The target is the DUF218 domain-containing protein of Dubosiella newyorkensis.

Target sequence: MFSKFTSKLLIFSSLACLLTYFYFFRIPKKPAKPLQYALLLGCPSKDDGSYSTSQKNRCELAIEAYRQNKYQVLIISGGAVKNKWIEAEQMKKYIQARCDIPMILEPHAKNTYENMKFTKELIDTNSILILTSSVHASRANALARQFFKHPVLWTYKDRSWKHKWREFLSRLVYIQFEIKKKWTRIV

Starting binder sequence: MDFEKEAKKLLKELKETDDFEEFYAKNMAMIFILMFEAMLFPKFANTKDYKEFDKLLIKKQLEFQR

Backbone model:
Amino acid sequence: MFSKFTSKLLIFSSLACLLTYFYFFRIPKKPAKPLQYALLLGCPSKDDGSYSTSQKNRCELAIEAYRQNKYQVLIISGGAVKNKWIEAEQMKKYIQARCDIPMILEPHAKNTYENMKFTKELIDTNSILILTSSVHASRANALARQFFKHPVLWTYKDRSWKHKWREFLSRLVYIQFEIKKKWTRIV
Amino acid sequence: MDFEKEAKKLLKELKETDDFEEFYAKNMAMIFILMFEAMLFPKFANTKDYKEFDKLLIKKQLEFQR
């Protein structure tokens, strides 16, 4: 059915795909030292303006990391994406009720790429602590490395199968864009 | 394999779907195959159906990656 040559080509292609996947989504580096800045990646509120579970988890992670002296200033990045509620503003409100953390808001970003880009425009730093879920961490790291020389990540555990499946698909889309981008530069 | 036929089929399905996540999950292998074919063969890349599919696909992918 398949020749030995065709079978070897399929095996090579499969290995190349696996290596590409793991290269883009390699395990994020954990922080070794306190950093001046942390970036809290936004996520949507519920439609009625109440806090989503993901927002609570991310905000509690930022509070925990601050109390452990992992950073000094928090950038909260995220605009109105899913609904009218500006993610950065809602998450600031949650944190301010619970902990006095110096904050800078970036309220316009519509996706993780813009989170990184607009944060880099606000602060000129090579090192940044990125605060997000365990599921999102590797894609956030891949994007962060395009803007920051030394991104490090601090995460909370997210066990949602639905979040994991959506993240897998998002990773494939990321790979497609990166392949197309690199191809355009070569050709 | 007839890549122009596959591109036309996927374009029709993409125009008709109301669930991009399901569309992408169902068709991800063919989407990558068409992308690589277009990268290697400009004649295919310049076909009407593939160009229209690729344009609409990019739009939906950007919306999905929010």

All structures and outcomes here are computed by a structural model, so they are plausible predictions that no measurement has verified.

The first design changes the binder by E21P and D54S, and computed binding goes down sharply. E21, in the binder's second helix, lies against target L169, while D54, in its fourth, forms a salt bridge with target K180. The variant has no reliable placement on the target. Proline can distort a helix and serine cannot supply the charge, so either change could be responsible.

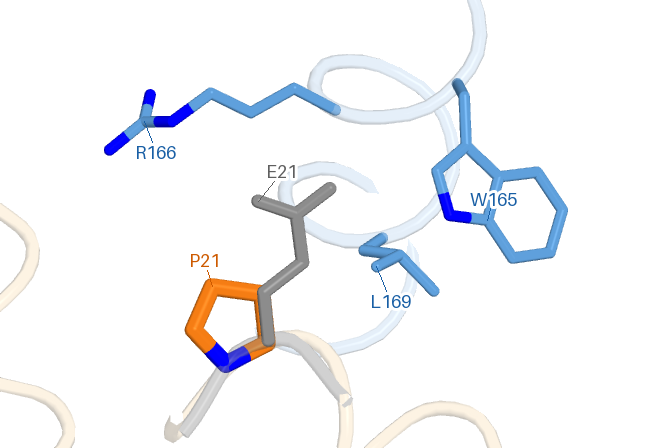
E21P is overlaid on the starting pose near target W165, R166 and L169, with the old side chain gray, the new one orange and the target's residues blue. The close-ups each come from a single predicted structure, whose polar contacts are dashed; the text goes by what most predictions agree on, which may be fewer bonds.

Combining E21P, F32V and F36Y is predicted to destabilize the complex greatly. In the second helix, binder F32 covers target L172, I175 and Q176, and binder F36 meets target I179. No clear binding arrangement survives. Besides the proline's effect, valine probably covers too little of this largely nonpolar surface.

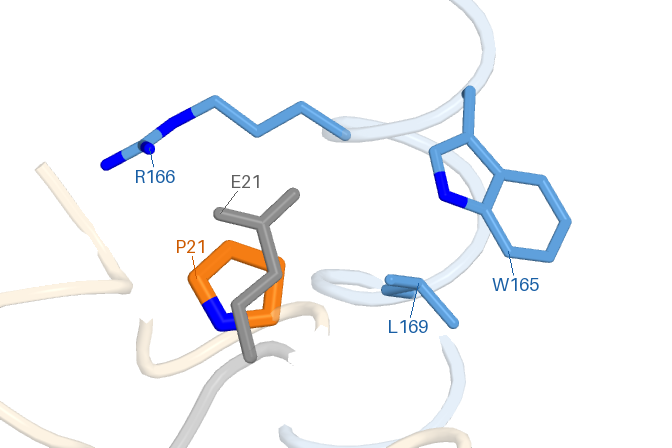
E21P is shown beside target W165, R166 and L169.

With I58M and R66S, predicted affinity falls. Binder I58 rests on target F177, and the terminal R66 reaches target V81. Serine may be too short to do the same, but the complex is too uncertain to tell. The starting sequence remains the working design.

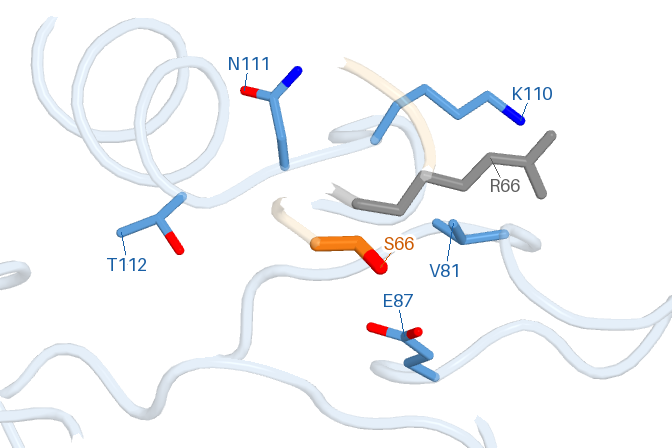
R66S is shown with target V81, E87 and N111.

The changes E21Q, F32Y and L62F make computed binding go up. Binder Q21 keeps target L169 and adds R166, which a neutral side chain can evidently approach. Binder Y32 still touches target Q176 and donates a hydrogen bond to the backbone of L172, something phenylalanine's side chain cannot do. Position 62 leaves target F177 to lie against N111 and E114, with a backbone hydrogen bond to N111. Elsewhere, the backbone of binder R66 bonds to target R139, while I58 loses its packing with F177. The credit cannot be divided, and all three changes enter the working design.

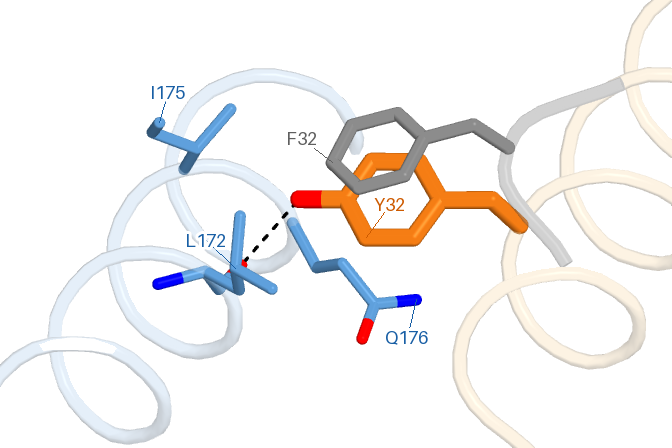
F32Y is shown with target L172, I175 and Q176.

Predicted affinity falls steeply with E63L and R66M. Binder E63 only grazes target K110 and N111, whereas R66 touches target P44 and V81 and forms a salt bridge with E87. The variant cannot be placed with confidence. Methionine retains length but no charge, making the missing salt bridge a plausible cause.

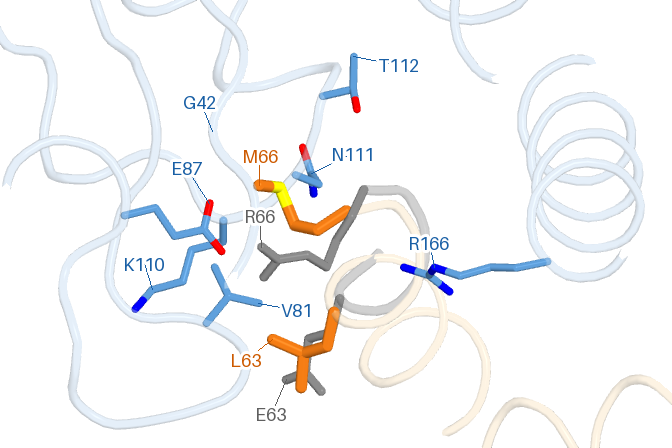
R66M and E63L are shown with target V81, E87, K110 and N111.

A design carrying Y24N and L57F is predicted to destabilize the complex severely. Binder Y24 spreads across target L169, L172 and V173 and hydrogen-bonds to Q176, while L57 has no consistent target partner. The new arrangement is uncertain, but a small, polar asparagine seems a poor replacement for a ring covering so much hydrophobic surface.

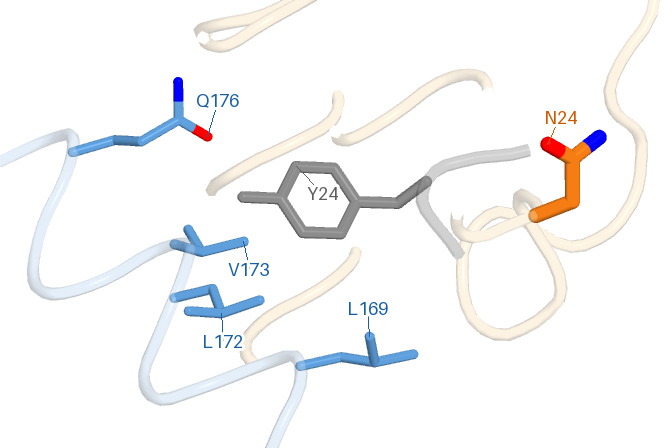
Y24N is overlaid on the working design's pose beside target L169, L172, V173 and Q176.

When I58T is paired with E63L, predicted affinity rises. Binder position 58 skims target F177 and K180 both before and after. L63 now settles against target K110, perhaps using the hydrocarbon stem of the lysine. Nearby, binder F62 also gains K110, and Q65 gains contact with target N111 and a hydrogen bond to R139. Both changes join the working design. Because E63L is tolerated here, R66M looks the likelier cause of the earlier drop.

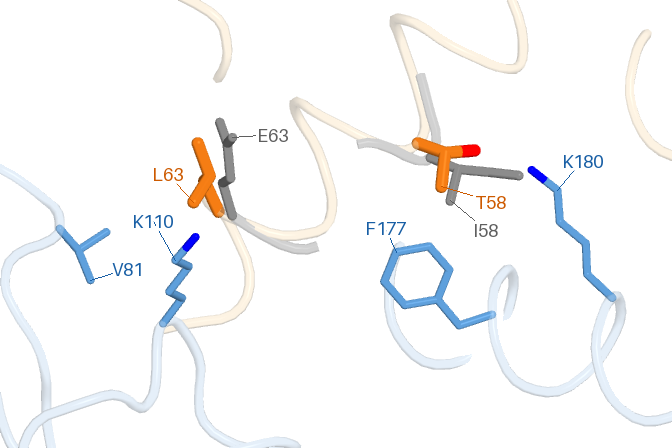
E63L and I58T are shown with target V81, K110, F177 and K180.

Together, I31E, Y32D and M39F send computed binding far down. Binder I31 is peripheral, but Y32 lies over target L172, I175 and Q176, and M39 meets target I179 and W183. No dependable pose emerges. Replacing a ring with a carboxylate beside these nonpolar residues is probably costly, although the other changes may contribute.

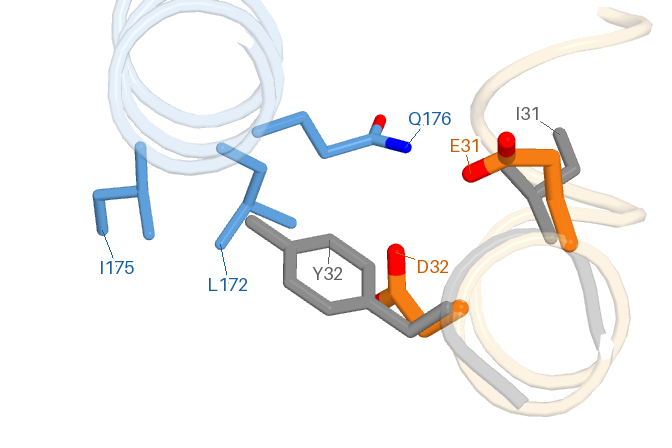
Y32D and I31E are overlaid on the working design's pose near target L172, I175 and Q176.

The set M35I, D54L and L63H brings a large fall in predicted affinity. Binder M35 spans target Q176, I179 and K180, D54 pairs with K180, and L63 leans on target K110. The variant's placement is unresolved. Leucine cannot form the salt bridge, and branched isoleucine may not reproduce methionine's flexible reach.

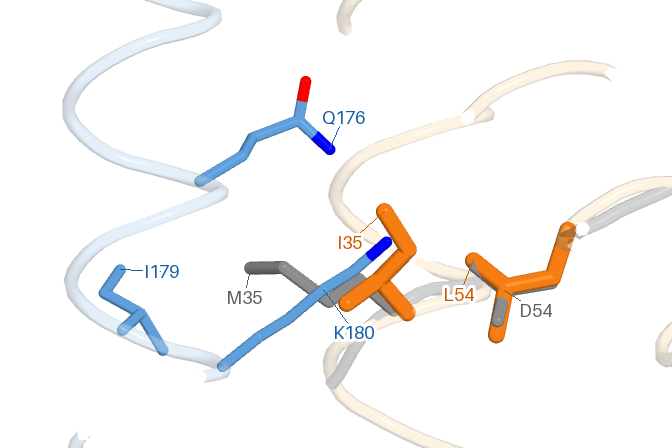
M35I and D54L are overlaid on the working design's pose near target Q176, I179 and K180.

Computed binding goes down heavily with Y32S, M35S and R66Q. Binder S32 only brushes target Q176, and S35 has no lasting contact, leaving I175 and I179 without these partners. Binder Q66 keeps target V81, trades the E87 salt bridge for a hydrogen bond, and also bonds to N111 and R139. Binder F62 and Q65 lose some contacts, while T58 gains target F177. The new interactions apparently cannot repay the lost hydrophobic cover and charge pairing.

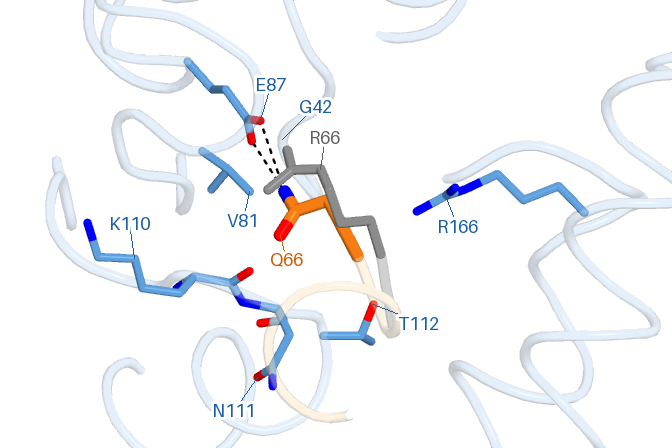
R66Q is shown with target V81, E87 and N111.

Introducing Y32F, M35K and D54N is predicted to destabilize the complex. Binder F32 retains target L172 and Q176 but loses I175 and the backbone hydrogen bond. Binder K35 keeps only Q176, and N54 hardly reaches target K180. Adding a positive charge near this lysine while removing its acidic partner is a likely source of the loss.

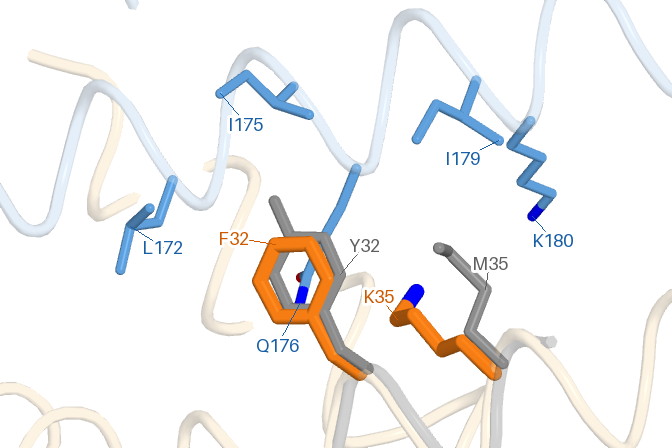
Y32F and M35K are shown with target L172, I175, Q176, I179 and K180.

For D54G with F64D, predicted affinity falls a long way. Glycine removes the binder's salt bridge to target K180 and is a poor helix former. Binder F64 lies across target R166, L169, S170 and V173, a broad surface that aspartate is unlikely to cover. The model finds no convincing arrangement for this design.

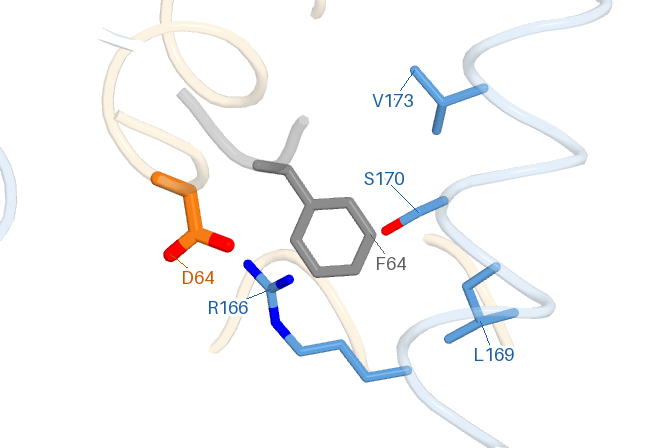
F64D is overlaid on the working design's pose beside target R166, L169, S170 and V173.

The pair M39L and Q65D is predicted to stabilize the complex. Binder L39 gives up target I179 but stays against W183 and adds a backbone hydrogen bond to it, while binder F36 and L40 take up contacts with I179 and W183, respectively. In the terminal loop, binder D65 keeps its backbone bond with target T112 and turns a hydrogen bond to R139 into a salt bridge. It sheds glutamine's contacts with target N111, S170, V173, Y174 and F177, suggesting that charge pairing or the rearrangement around W183 outweighs them. The working design takes both changes.

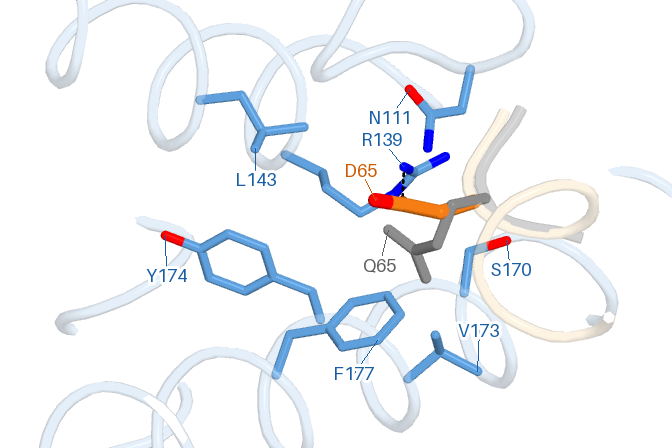
Q65D is shown with target R139, S170, V173, Y174 and F177.

F64H and R66Y drive computed binding down markedly. The binder's placement becomes uncertain, so only the old contacts offer guidance. Histidine is more polar than the F64 ring that covers target L169 and V173, and tyrosine cannot replace R66's salt bridge to target E87.

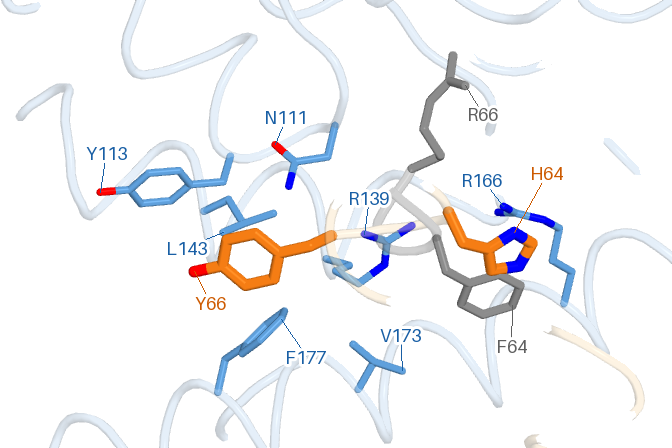
R66Y and F64H are overlaid on the working design's pose near target N111, R139, R166 and V173.

A large drop in predicted affinity follows Q21P and L40F. Binder Q21 touches target R166 and L169, and L40 sits against target W183. The variant has no trustworthy pose. Proline at 21 may again disturb the second helix, though it has never been tested alone and the bulkier F40 could also interfere.

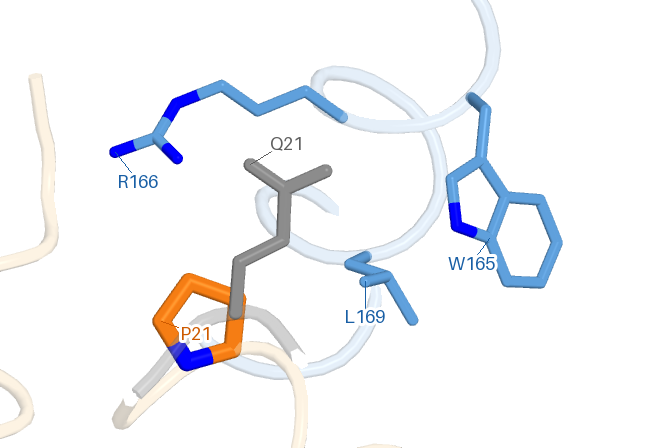
Q21P is shown beside target W165, R166 and L169.

Exchanging aromatics through Y24F and F62Y is predicted to destabilize the complex substantially. Binder F24 keeps target L172 and V173 but loses L169 and Q176, including the hydrogen bond. Binder Y62 gains a hydrogen bond to target E114 but leaves K110. Along the second helix, binder A25, M28 and Y32 lose packing with target W165, F168 and L172, respectively. The hydroxyl of Y24 may therefore help seat the whole helix.

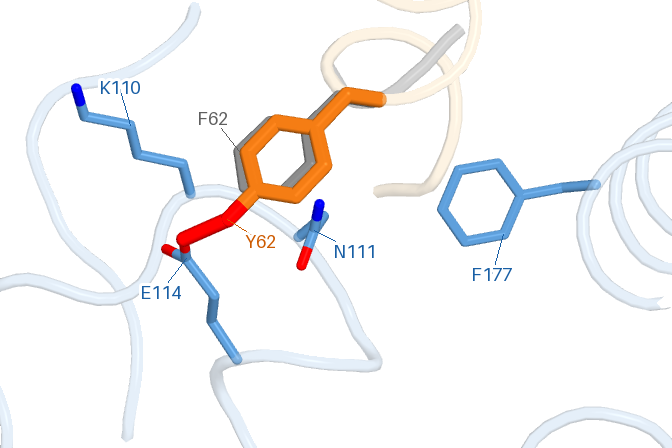
F62Y is shown with target K110, N111, E114 and F177.

With L40R and F62R, computed binding goes far down. Binder R40 still touches target W183, so its contacts explain little. Binder R62 keeps the backbone bond to target N111 but abandons packing with K110, N111 and E114 for F177, possibly repelled by the lysine. Binder A25 and Y32 again lose packing with target W165 and L172.

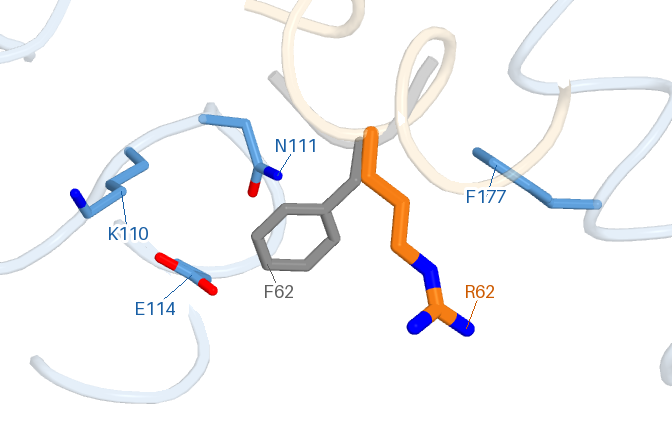
F62R is shown with target K110, N111, E114 and F177.

Predicted affinity falls sharply for I31M with Q61R. Binder I31 merely skirts target Q176, whereas Q61 hydrogen-bonds to it while lying against V173 and F177. The variant's position cannot be established, but a longer, charged arginine may fit this partly hydrophobic site poorly.

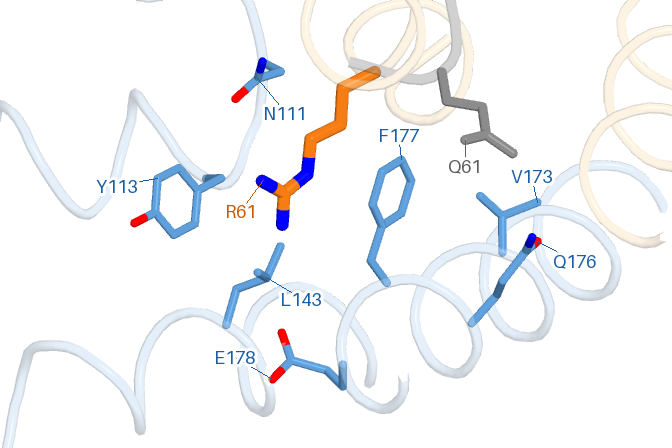
Q61R is overlaid on the working design's pose near target V173, Q176 and F177.

The best design overall carries E21Q, F32Y, M39L, I58T, L62F, E63L and Q65D. Its predicted affinity is far above that of the start, and its interface is modelled with confidence.

Final binder sequence: MDFEKEAKKLLKELKETDDFQEFYAKNMAMIYILMFEALLFPKFANTKDYKEFDKLLTKKQFLFDR

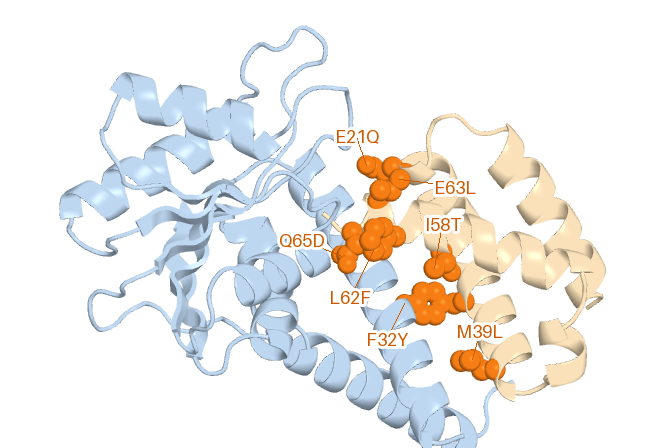
The final complex is shown with the target pale blue, the binder pale orange and the side chains that differ from the start as orange spheres.

The predictions favor a binder that covers the target helix from W165 to W183 with substantial, mostly nonpolar side chains. On the binder, tyrosines at 24 and 32 combine that cover with hydrogen bonds to target Q176 and the L172 backbone. Binder M28, M35, F36, L39, L40 and F64 extend the hydrophobic surface, and Q61 offers a neutral partner for target Q176. Binder F62 suits the patch around target K110, N111 and E114. The favored charges are acids at binder 54 and 65, facing target K180 and R139, and arginine at binder 66, facing target E87.

The same predictions argue against proline at binder 21, small or charged residues in place of the ring at 24, 32 or 64 or the methionine at 35, arginine at 61 or 62, and removal of the charge at 54 or 66. Since every design combines changes, these preferences for individual positions remain inferences.